# Binding a bacterial hexapeptide-repeat transferase

The binder covers a surface built mostly of loops, where exposed backbone runs among valines, threonines, prolines and a phenylalanine. This surface belongs to a bacterial hexapeptide-repeat transferase.

Target sequence: MKIQNNVSVYQGVTIEDEVFVGPSAVFTNDFRPRAQNPDWTITPTLVRRGASIGANATLVCGIEVGEYAMIAAGSVVTKDVQPYQLVAGNPARPKGWVDEKGEVVSRDVDTPPQRG

Starting minibinder, 88 residues: PHIKNNSPYFNLKNLFFDDDRDGWIIIFEVKKSLLKEAKKEIKEIAETVKEENGKRVLVIIIFPDDGKAYLIDSDDLDAFFEEIEKEN

Here is the predicted structure of the unmutated complex.
Amino acid sequence: MKIQNNVSVYQGVTIEDEVFVGPSAVFTNDFRPRAQNPDWTITPTLVRRGASIGANATLVCGIEVGEYAMIAAGSVVTKDVQPYQLVAGNPARPKGWVDEKGEVVSRDVDTPPQRG
Amino acid sequence: PHIKNNSPYFNLKNLFFDDDRDGWIIIFEVKKSLLKEAKKEIKEIAETVKEENGKRVLVIIIFPDDGKAYLIDSDDLDAFFEEIEKEN
Repeated sequence: MKIQNNVSVYQGVTIEDEVFVGPSAVFTNDFRPRAQNPDWTITPTLVRRGASIGANATLVCGIEVGEYAMIAAGSVVTKDVQPYQLVAGNPARPKGWVDEKGEVVSRDVDTPPQRG
Repeated sequence: PHIKNNSPYFNLKNLFFDDDRDGWIIIFEVKKSLLKEAKKEIKEIAETVKEENGKRVLVIIIFPDDGKAYLIDSDDLDAFFEEIEKEN
């Protein structure tokens, strides 16, 4: 069963279809005090289609989580995550690559597997 | 060179240097009901890290009460606390 989450719950966060967001995962919002004016800059966070965000993960604002990326439970993600990349840790670091089913297909963190 | 977490008002969850933001990140988890008690010590910790390292400090505050979290430059902490207190 796919879980589709709506961005309106997370200020400044866009979550595409087929994303799984685990319980107690949090997204930071960037606080930048300014006078009310139209040039206020929002640092958006984008979670691409099919990504999985593990329970209790923290995603720092201003990052993109690539399609079908996997963020392990408890991770603190401060950097963009590449499509199909598996990251884990606090702070999160590359651990390998997964397929669209979330199964690990490579642990060579420096070499993305070929797609199709 | 250590920041000790000995406060009953928050949990210091992590402290690390972030290359992309060229600064230290400090993560606090704080119940909103304890924010008034926590905020002075949070500011002191952030200032200490900034002074010891000479680099910008970014503070993440997680409110487990409603699952909201914020990234704040340490120079903006007073403004942040004032804004949050208006909402309460």

All structures and binding effects here are computed, and none is measured. Each variant is made from and compared with the template, the best design so far, and only a superior variant passes its mutations on. Residues belong to the binder unless labelled as the target's.

## P1M, R21K, I25M and A79K

Loop residue R21 hydrogen-bonds to the backbone of target C61 and T78, strand residue I25 grazes target T78, helical A79 meets target F31 and P33, and P1 has no steady partner. What follows when all four change?

Result: The score is essentially unchanged. K79 keeps its predecessor's contacts, while K21 and M25 only brush the target. Several polar links disappear, perhaps offset by new packing from F16 and D18.

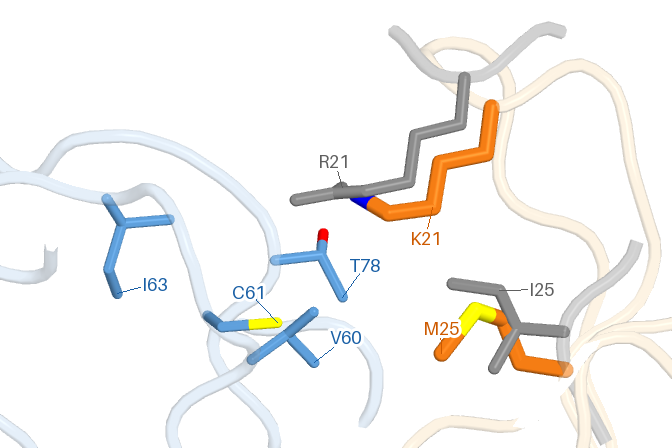
R21K and I25M near target V60, C61 and T78, with old side chains gray, new ones orange and target residues blue. These views use one predicted model apiece and draw its polar contacts as dashes; the discussion ignores those that don't recur across predictions.

## R21K and I60L

I60, in strand 3, rests on target T28. What if it becomes leucine while the backbone-binding R21 again becomes lysine?

Result: The pair is computed to be unfavorable, with no reliable pose. Lysine offers fewer hydrogen-bonding arrangements and leucine branches differently, so either could contribute.

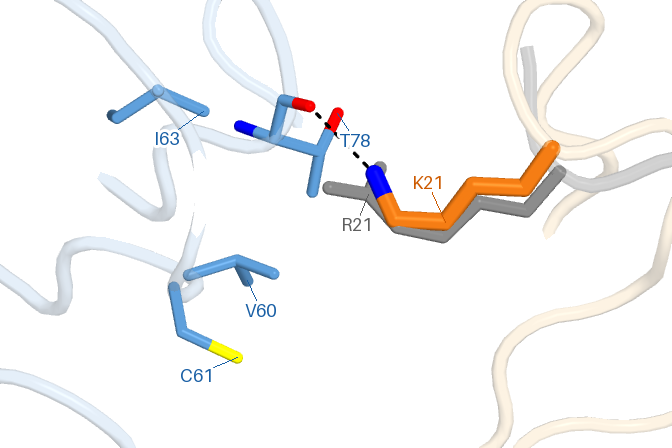
R21K beside target C61 and T78.

## F16Y and F80Y

F16, in strand 1, lies against target V76, T78 and P91, and helical F80 against target F31. How does a hydroxyl on each ring fare?

Result: It is expected to reduce affinity, and the binder's placement becomes uncertain. Burying hydroxyls among nonpolar groups may be costly.

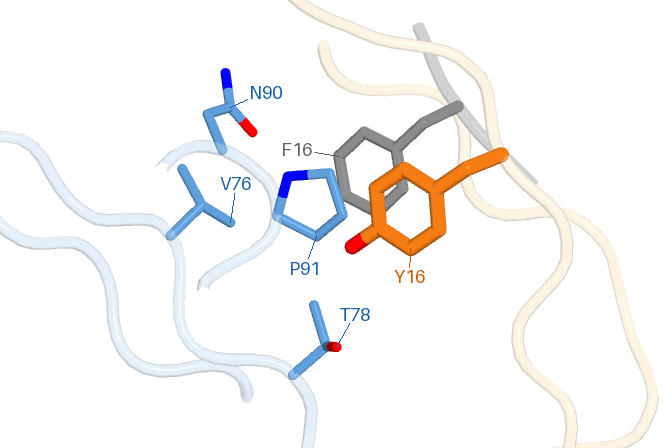
F16Y among target V76, T78, N90 and P91.

## I62F and E83L

I62 in strand 3 touches target V26, and E83 in helix 2 touches target F31. What comes of enlarging the first and removing the second's charge?

Result: The variant is inferior by the score and lacks a dependable pose. A ring may crowd position 62, though that change is not isolated.

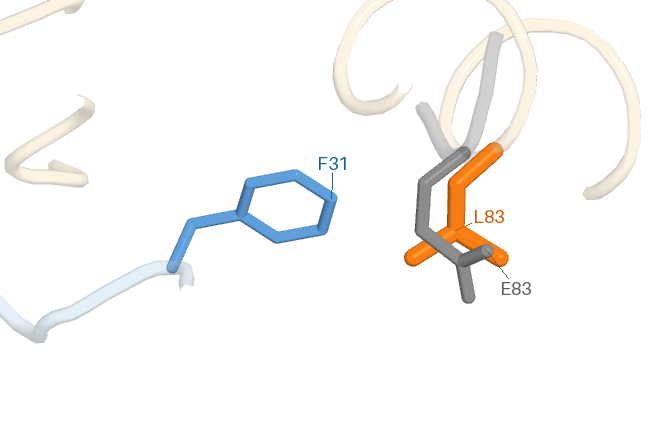
E83L beside target F31.

## I60T and A79S

I60 meets target T28, while A79 meets target F31 and P33. How do small hydroxyl-bearing residues serve here?

Result: They are predicted to destabilize the complex. No clear binding mode emerges, possibly because two nonpolar contacts become more polar.

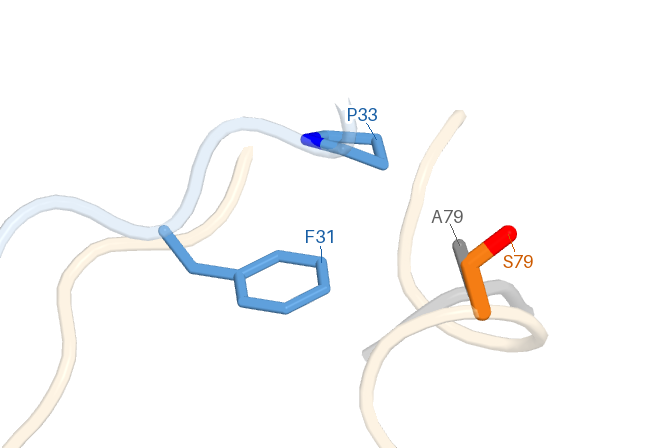
A79S near target F31 and P33.

## I62V and L71V

L71, in strand 4, pairs its backbone with target N29 and F31 and touches target C61. What if both it and I62, the neighbor of target V26, shrink to valine?

Result: Affinity is expected to fall, and the docking is unresolved. Shorter side chains may leave gaps.

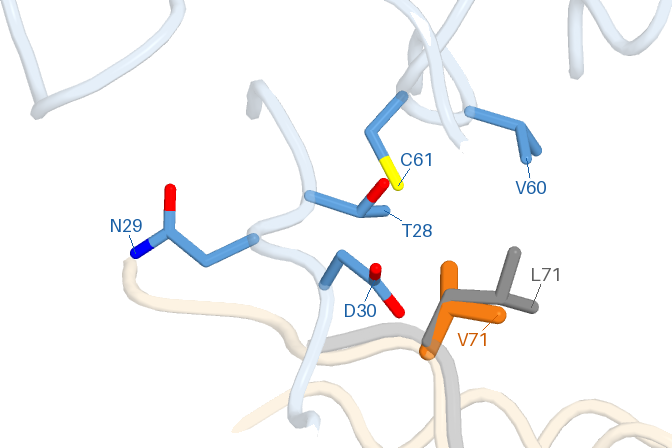
L71V near target T28, N29 and C61.

## N5T and L71Q

Loop residue N5 makes no lasting contact. What happens when it becomes threonine and L71, next to target C61, becomes glutamine?

Result: This variant is superior by the score and becomes the template. Q71 keeps the backbone pairing, hydrogen-bonds to target T28 and the backbone of target C61, and touches target D30. T5 remains unengaged, and N14 loses target N90. An amide plausibly suits this polar edge, although the mutations are not separated.

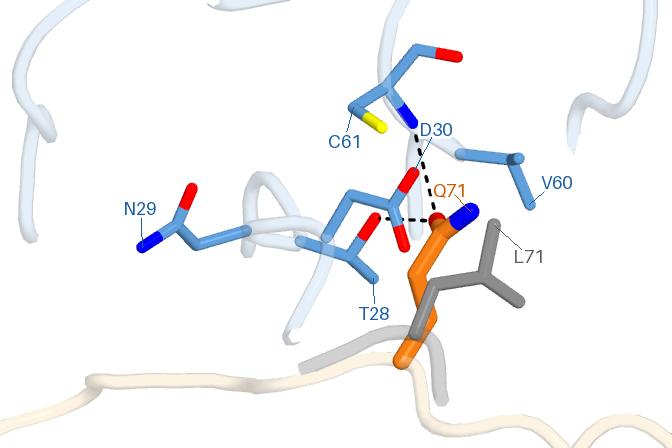
L71Q among target T28, N29, D30 and C61.

## D18Q and I27L

D18, in strand 1, skims target T78, and I27, in strand 2, sits on target V76. What do glutamine and leucine bring?

Result: The change is computed to be unfavorable. Q18 hydrogen-bonds to target T78, L27 keeps its contact, and N14 regains target N90. However, F16 leaves target V76 and N90, and D20 loses its salt bridge to target K79, which may outweigh the gains.

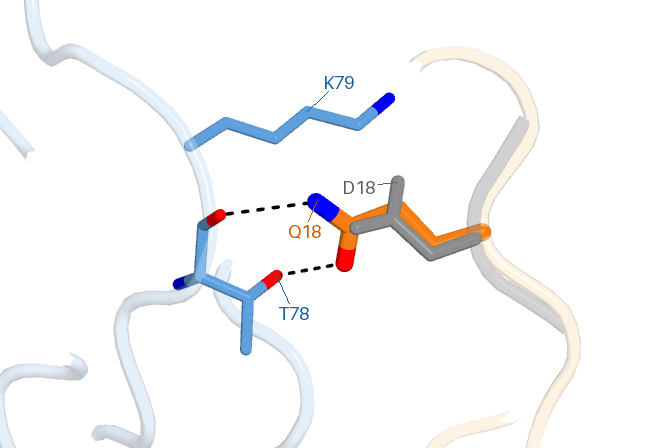
D18Q near target T78 and K79, with the old binder overlaid on the new pose.

## D20Y and E83Y

Loop residue D20 forms that salt bridge with target K79, and E83 contacts target F31. What if both acids become tyrosine?

Result: The pair is predicted to stabilize the complex and joins the template. Y20 lies against target K79, P91 and R93, hydrogen-bonding to the last. Y83 stays on target F31, and D18 gains a hydrogen bond to target T78. Broad aromatic contact may more than repay the lost charge pair.

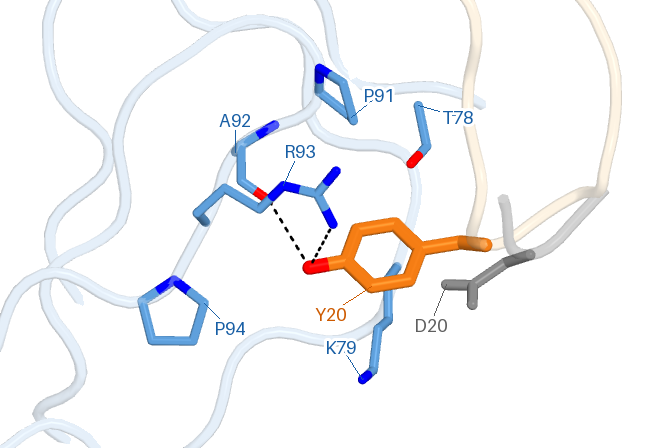
D20Y among target K79, P91 and R93.

## H2K and D76Y

Both positions are in loops, H2 without a steady partner and D76 against target P33. Does replacing them matter?

Result: Predicted affinity hardly moves, so the template stands. K2 is unengaged and Y76 touches the same proline, apparently adding little.

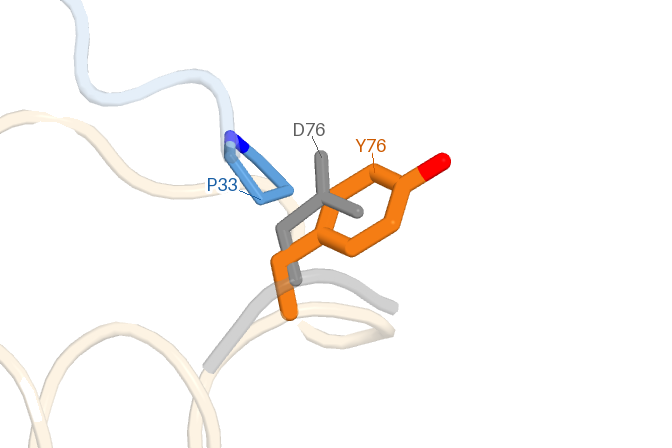
D76Y beside target P33.

## F16Y and F17I

F16 now covers target V76, N90 and P91, while its neighbor F17 just reaches target P91. How do tyrosine and isoleucine compare?

Result: They are far inferior by the score. The binder shifts, bringing R56 and L58 onto target W40. Y16 retains only target P91, I17 has no steady contact, and D18 and D19 lose their links to target T78 and R93. Both F16Y variants suggest that the hydroxyl fits poorly, though neither isolates it.

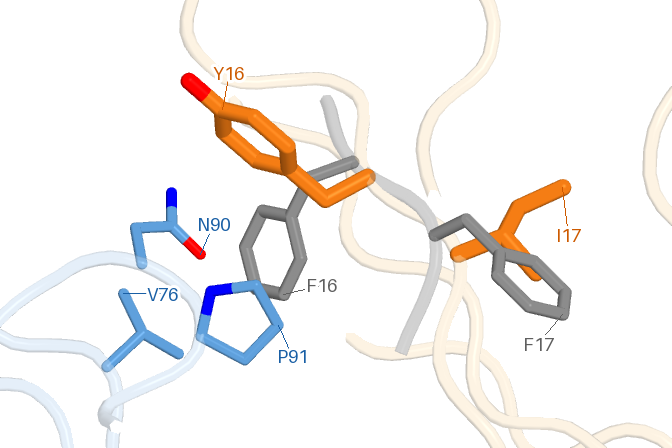
F16Y and F17I near target V76, N90 and P91.

## D18Y and Y83A

D18 hydrogen-bonds to target T78 and touches target P91, and Y83 leans on target F31. What if one position gains a ring and the other gives one up?

Result: A large reduction in affinity is expected, with no trustworthy pose. Crowding at 18 or lost packing at 83 could be responsible.

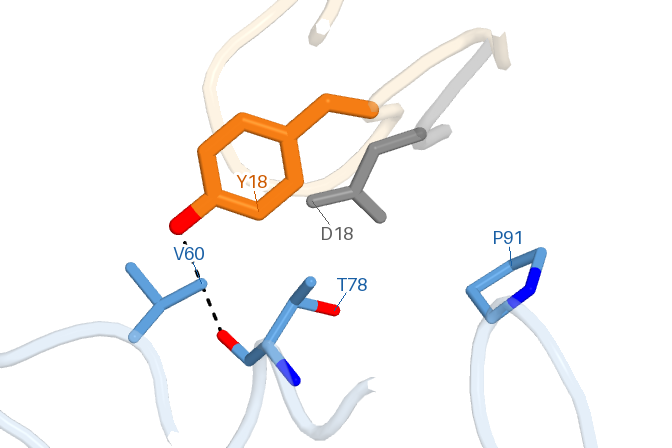
D18Y near target V60, T78 and P91.

## I25F, K68E, D76Y and A79E

I25 grazes target T78, D76 touches target P33, A79 touches target F31, and K68 in strand 4 has no steady partner. What do two rings and two glutamates do?

Result: Together they are expected to enhance affinity, and all four enter the template. F25 reaches target V60 and T78, E79 spans target F31 and P33, Y76 keeps the proline, and E68 stays free. R21 gains a hydrogen bond to the backbone of target T78, while Q71 loses some contacts. Fuller packing is a plausible reason, but no single mutation can be credited.

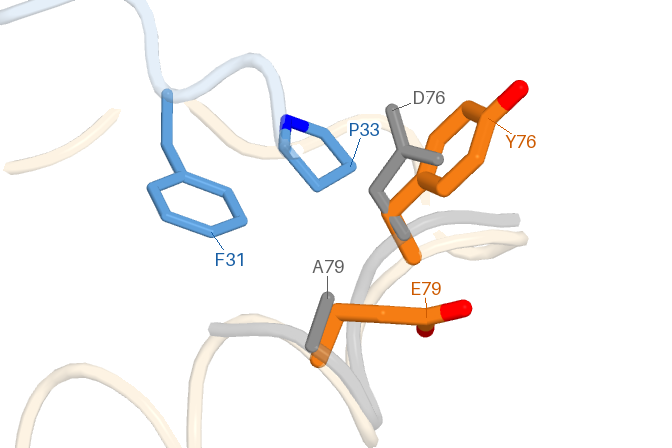
D76Y and A79E beside target F31 and P33.

## F25I and A69S

F25 covers target V60 and T78. A69, in strand 4, nestles against target V26 and T28 and pairs with the backbone of target N29. What follows from restoring isoleucine and introducing serine?

Result: The complex is predicted to be destabilized. I25 only skims the target, and S69 keeps the pairing but trades its packing for a hydrogen bond to the backbone of target F27. That bond seemingly cannot replace the lost nonpolar contact.

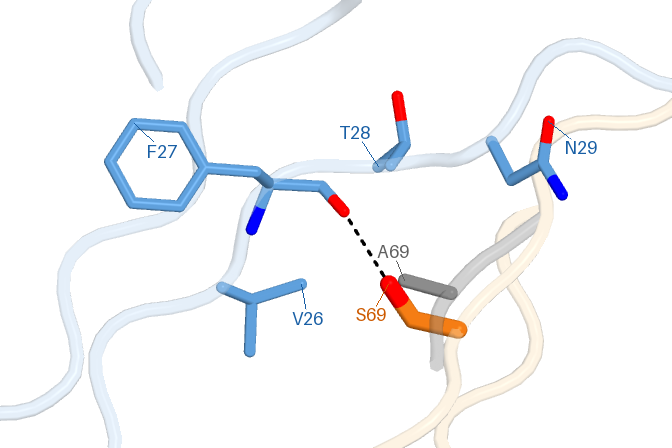
A69S among target V26, F27, T28 and N29.

## F17Y and Y20R

F17 lightly touches target P91, and Y20 now rests on target T78 and K79. What about a hydroxyl at 17 and a positive charge at 20?

Result: This is computed to be strongly unfavorable. R20 forms a salt bridge with target D80 and hydrogen-bonds to the backbone of target G62, but Y17 has no steady partner. F16 loses target V76 and N90, and K13 loses target N56, so the new links may come at the expense of strand 1.

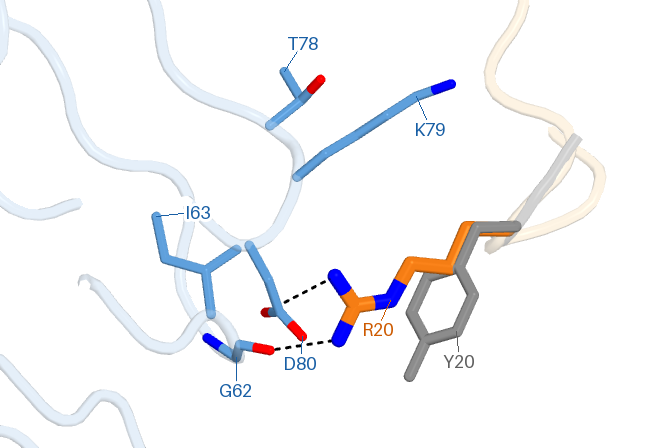
Y20R near target G62, K79 and D80, with the old binder overlaid on the new pose.

## R21V and F80I

R21 hydrogen-bonds to the backbone of target T78, and F80 meets target F31. How do smaller, branched residues fare?

Result: They are predicted to destabilize the complex greatly. V21 falls out of contact, and although I80 still touches target F31, Y70 and Y76 lose target N29 and P33. Two parts of the interface appear to loosen at once.

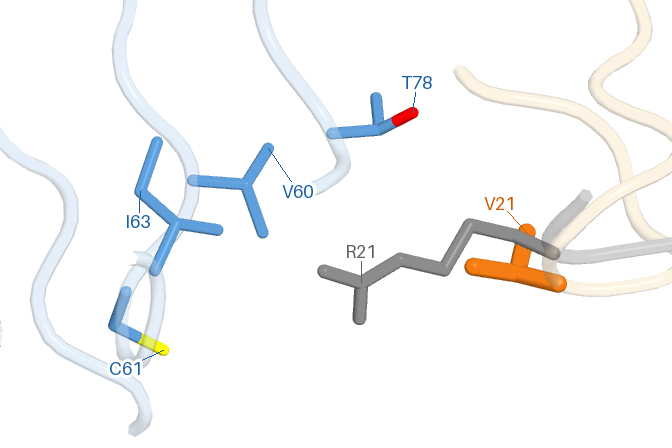
R21V near target C61 and T78.

## I60R and I72V

I60 sits on target T28, and I72, in strand 4, on target F31. What if the first becomes arginine and the second valine?

Result: The variant is markedly inferior by the score and cannot be placed reliably. Burying a long, charged side chain is a likely cost, and trimming I72 may add to it.

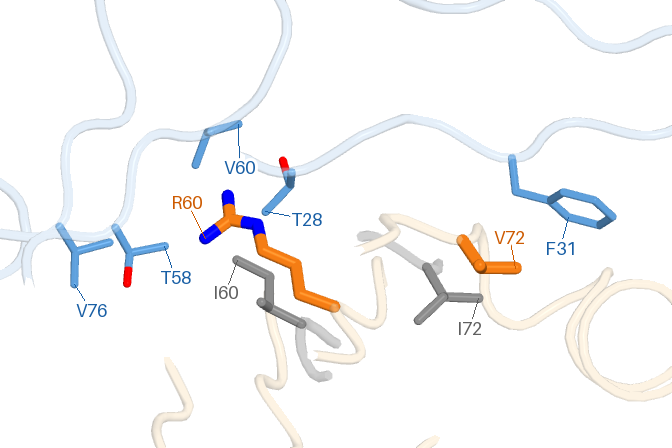
I60R and I72V near target T28, F31 and T58.

## Y70L and Y83I

Y70, in strand 4, lies on target N29, and Y83 on target F31. What changes with aliphatic replacements?

Result: The computed effect is about neutral, and the template is kept. L70 scarcely reaches target N29, I83 holds its contact, and D18 gains a salt bridge to target R93. Neither ring seems essential.

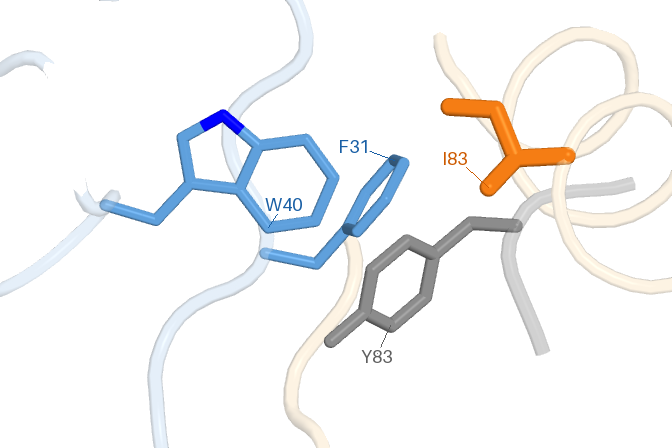
Y83I near target F31 and W40.

## F16I, A69T, Y70R and E79G

F16 contacts target V76, N90 and P91. A69 and Y70 line target V26, T28 and N29, and E79 meets target F31 and P33. What happens when all three regions change?

Result: Affinity is expected to drop sharply, and no convincing pose remains. The lost ring at 16, crowding at 69 or a helix-weakening glycine might each contribute.

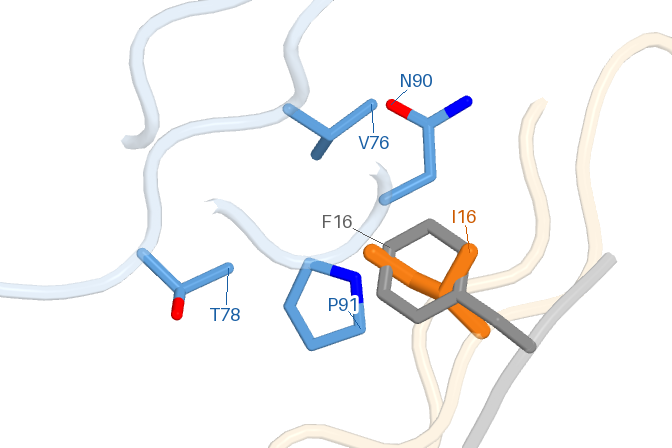
F16I among target V76, T78, N90 and P91.

## The final design

The best design carries N5T, D20Y, I25F, K68E, L71Q, D76Y, A79E and E83Y. It is far superior to the start by the score, and its interface is predicted with confidence.

Final sequence: PHIKTNSPYFNLKNLFFDDYRDGWFIIFEVKKSLLKEAKKEIKEIAETVKEENGKRVLVIIIFPDDGEAYQIDSDYLDEFFEYIEKEN

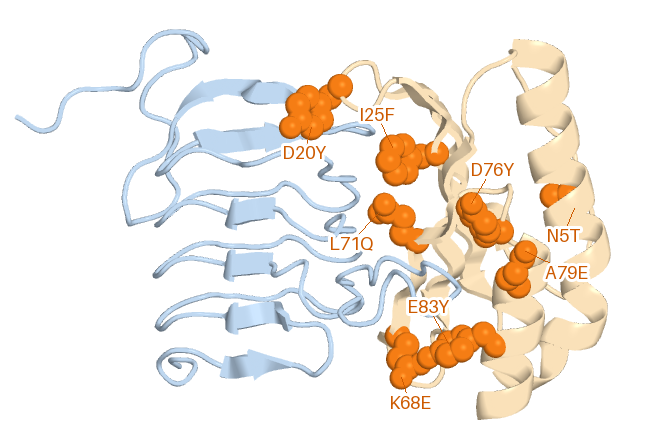
The final complex, with the target pale blue, the binder pale orange and side chains that differ from the start as orange spheres.

## What this target wants

Because mutations come in groups, preferences at single positions are inferences. The predictions favor backbone pairing between strand 4 and target N29 and F31, with a small, nonpolar A69 and a hydrogen-bonding Q71. Beside it, they favor isoleucines at 60 and 62 against target T28 and V26.

On one flank, they favor F16, Y20 and F25 over the patch formed by target V60, V76, T78, K79 and P91, with D18 and R21 hydrogen-bonding to target T78. On the other, I72, Y76, E79, F80 and a large hydrophobic residue at 83 surround target F31 and P33.

The predictions argue against replacing F16, putting polar or charged groups at 60, resizing 62, cutting 21 down to valine, and accepting new polar bonds that pull F16 away from target V76.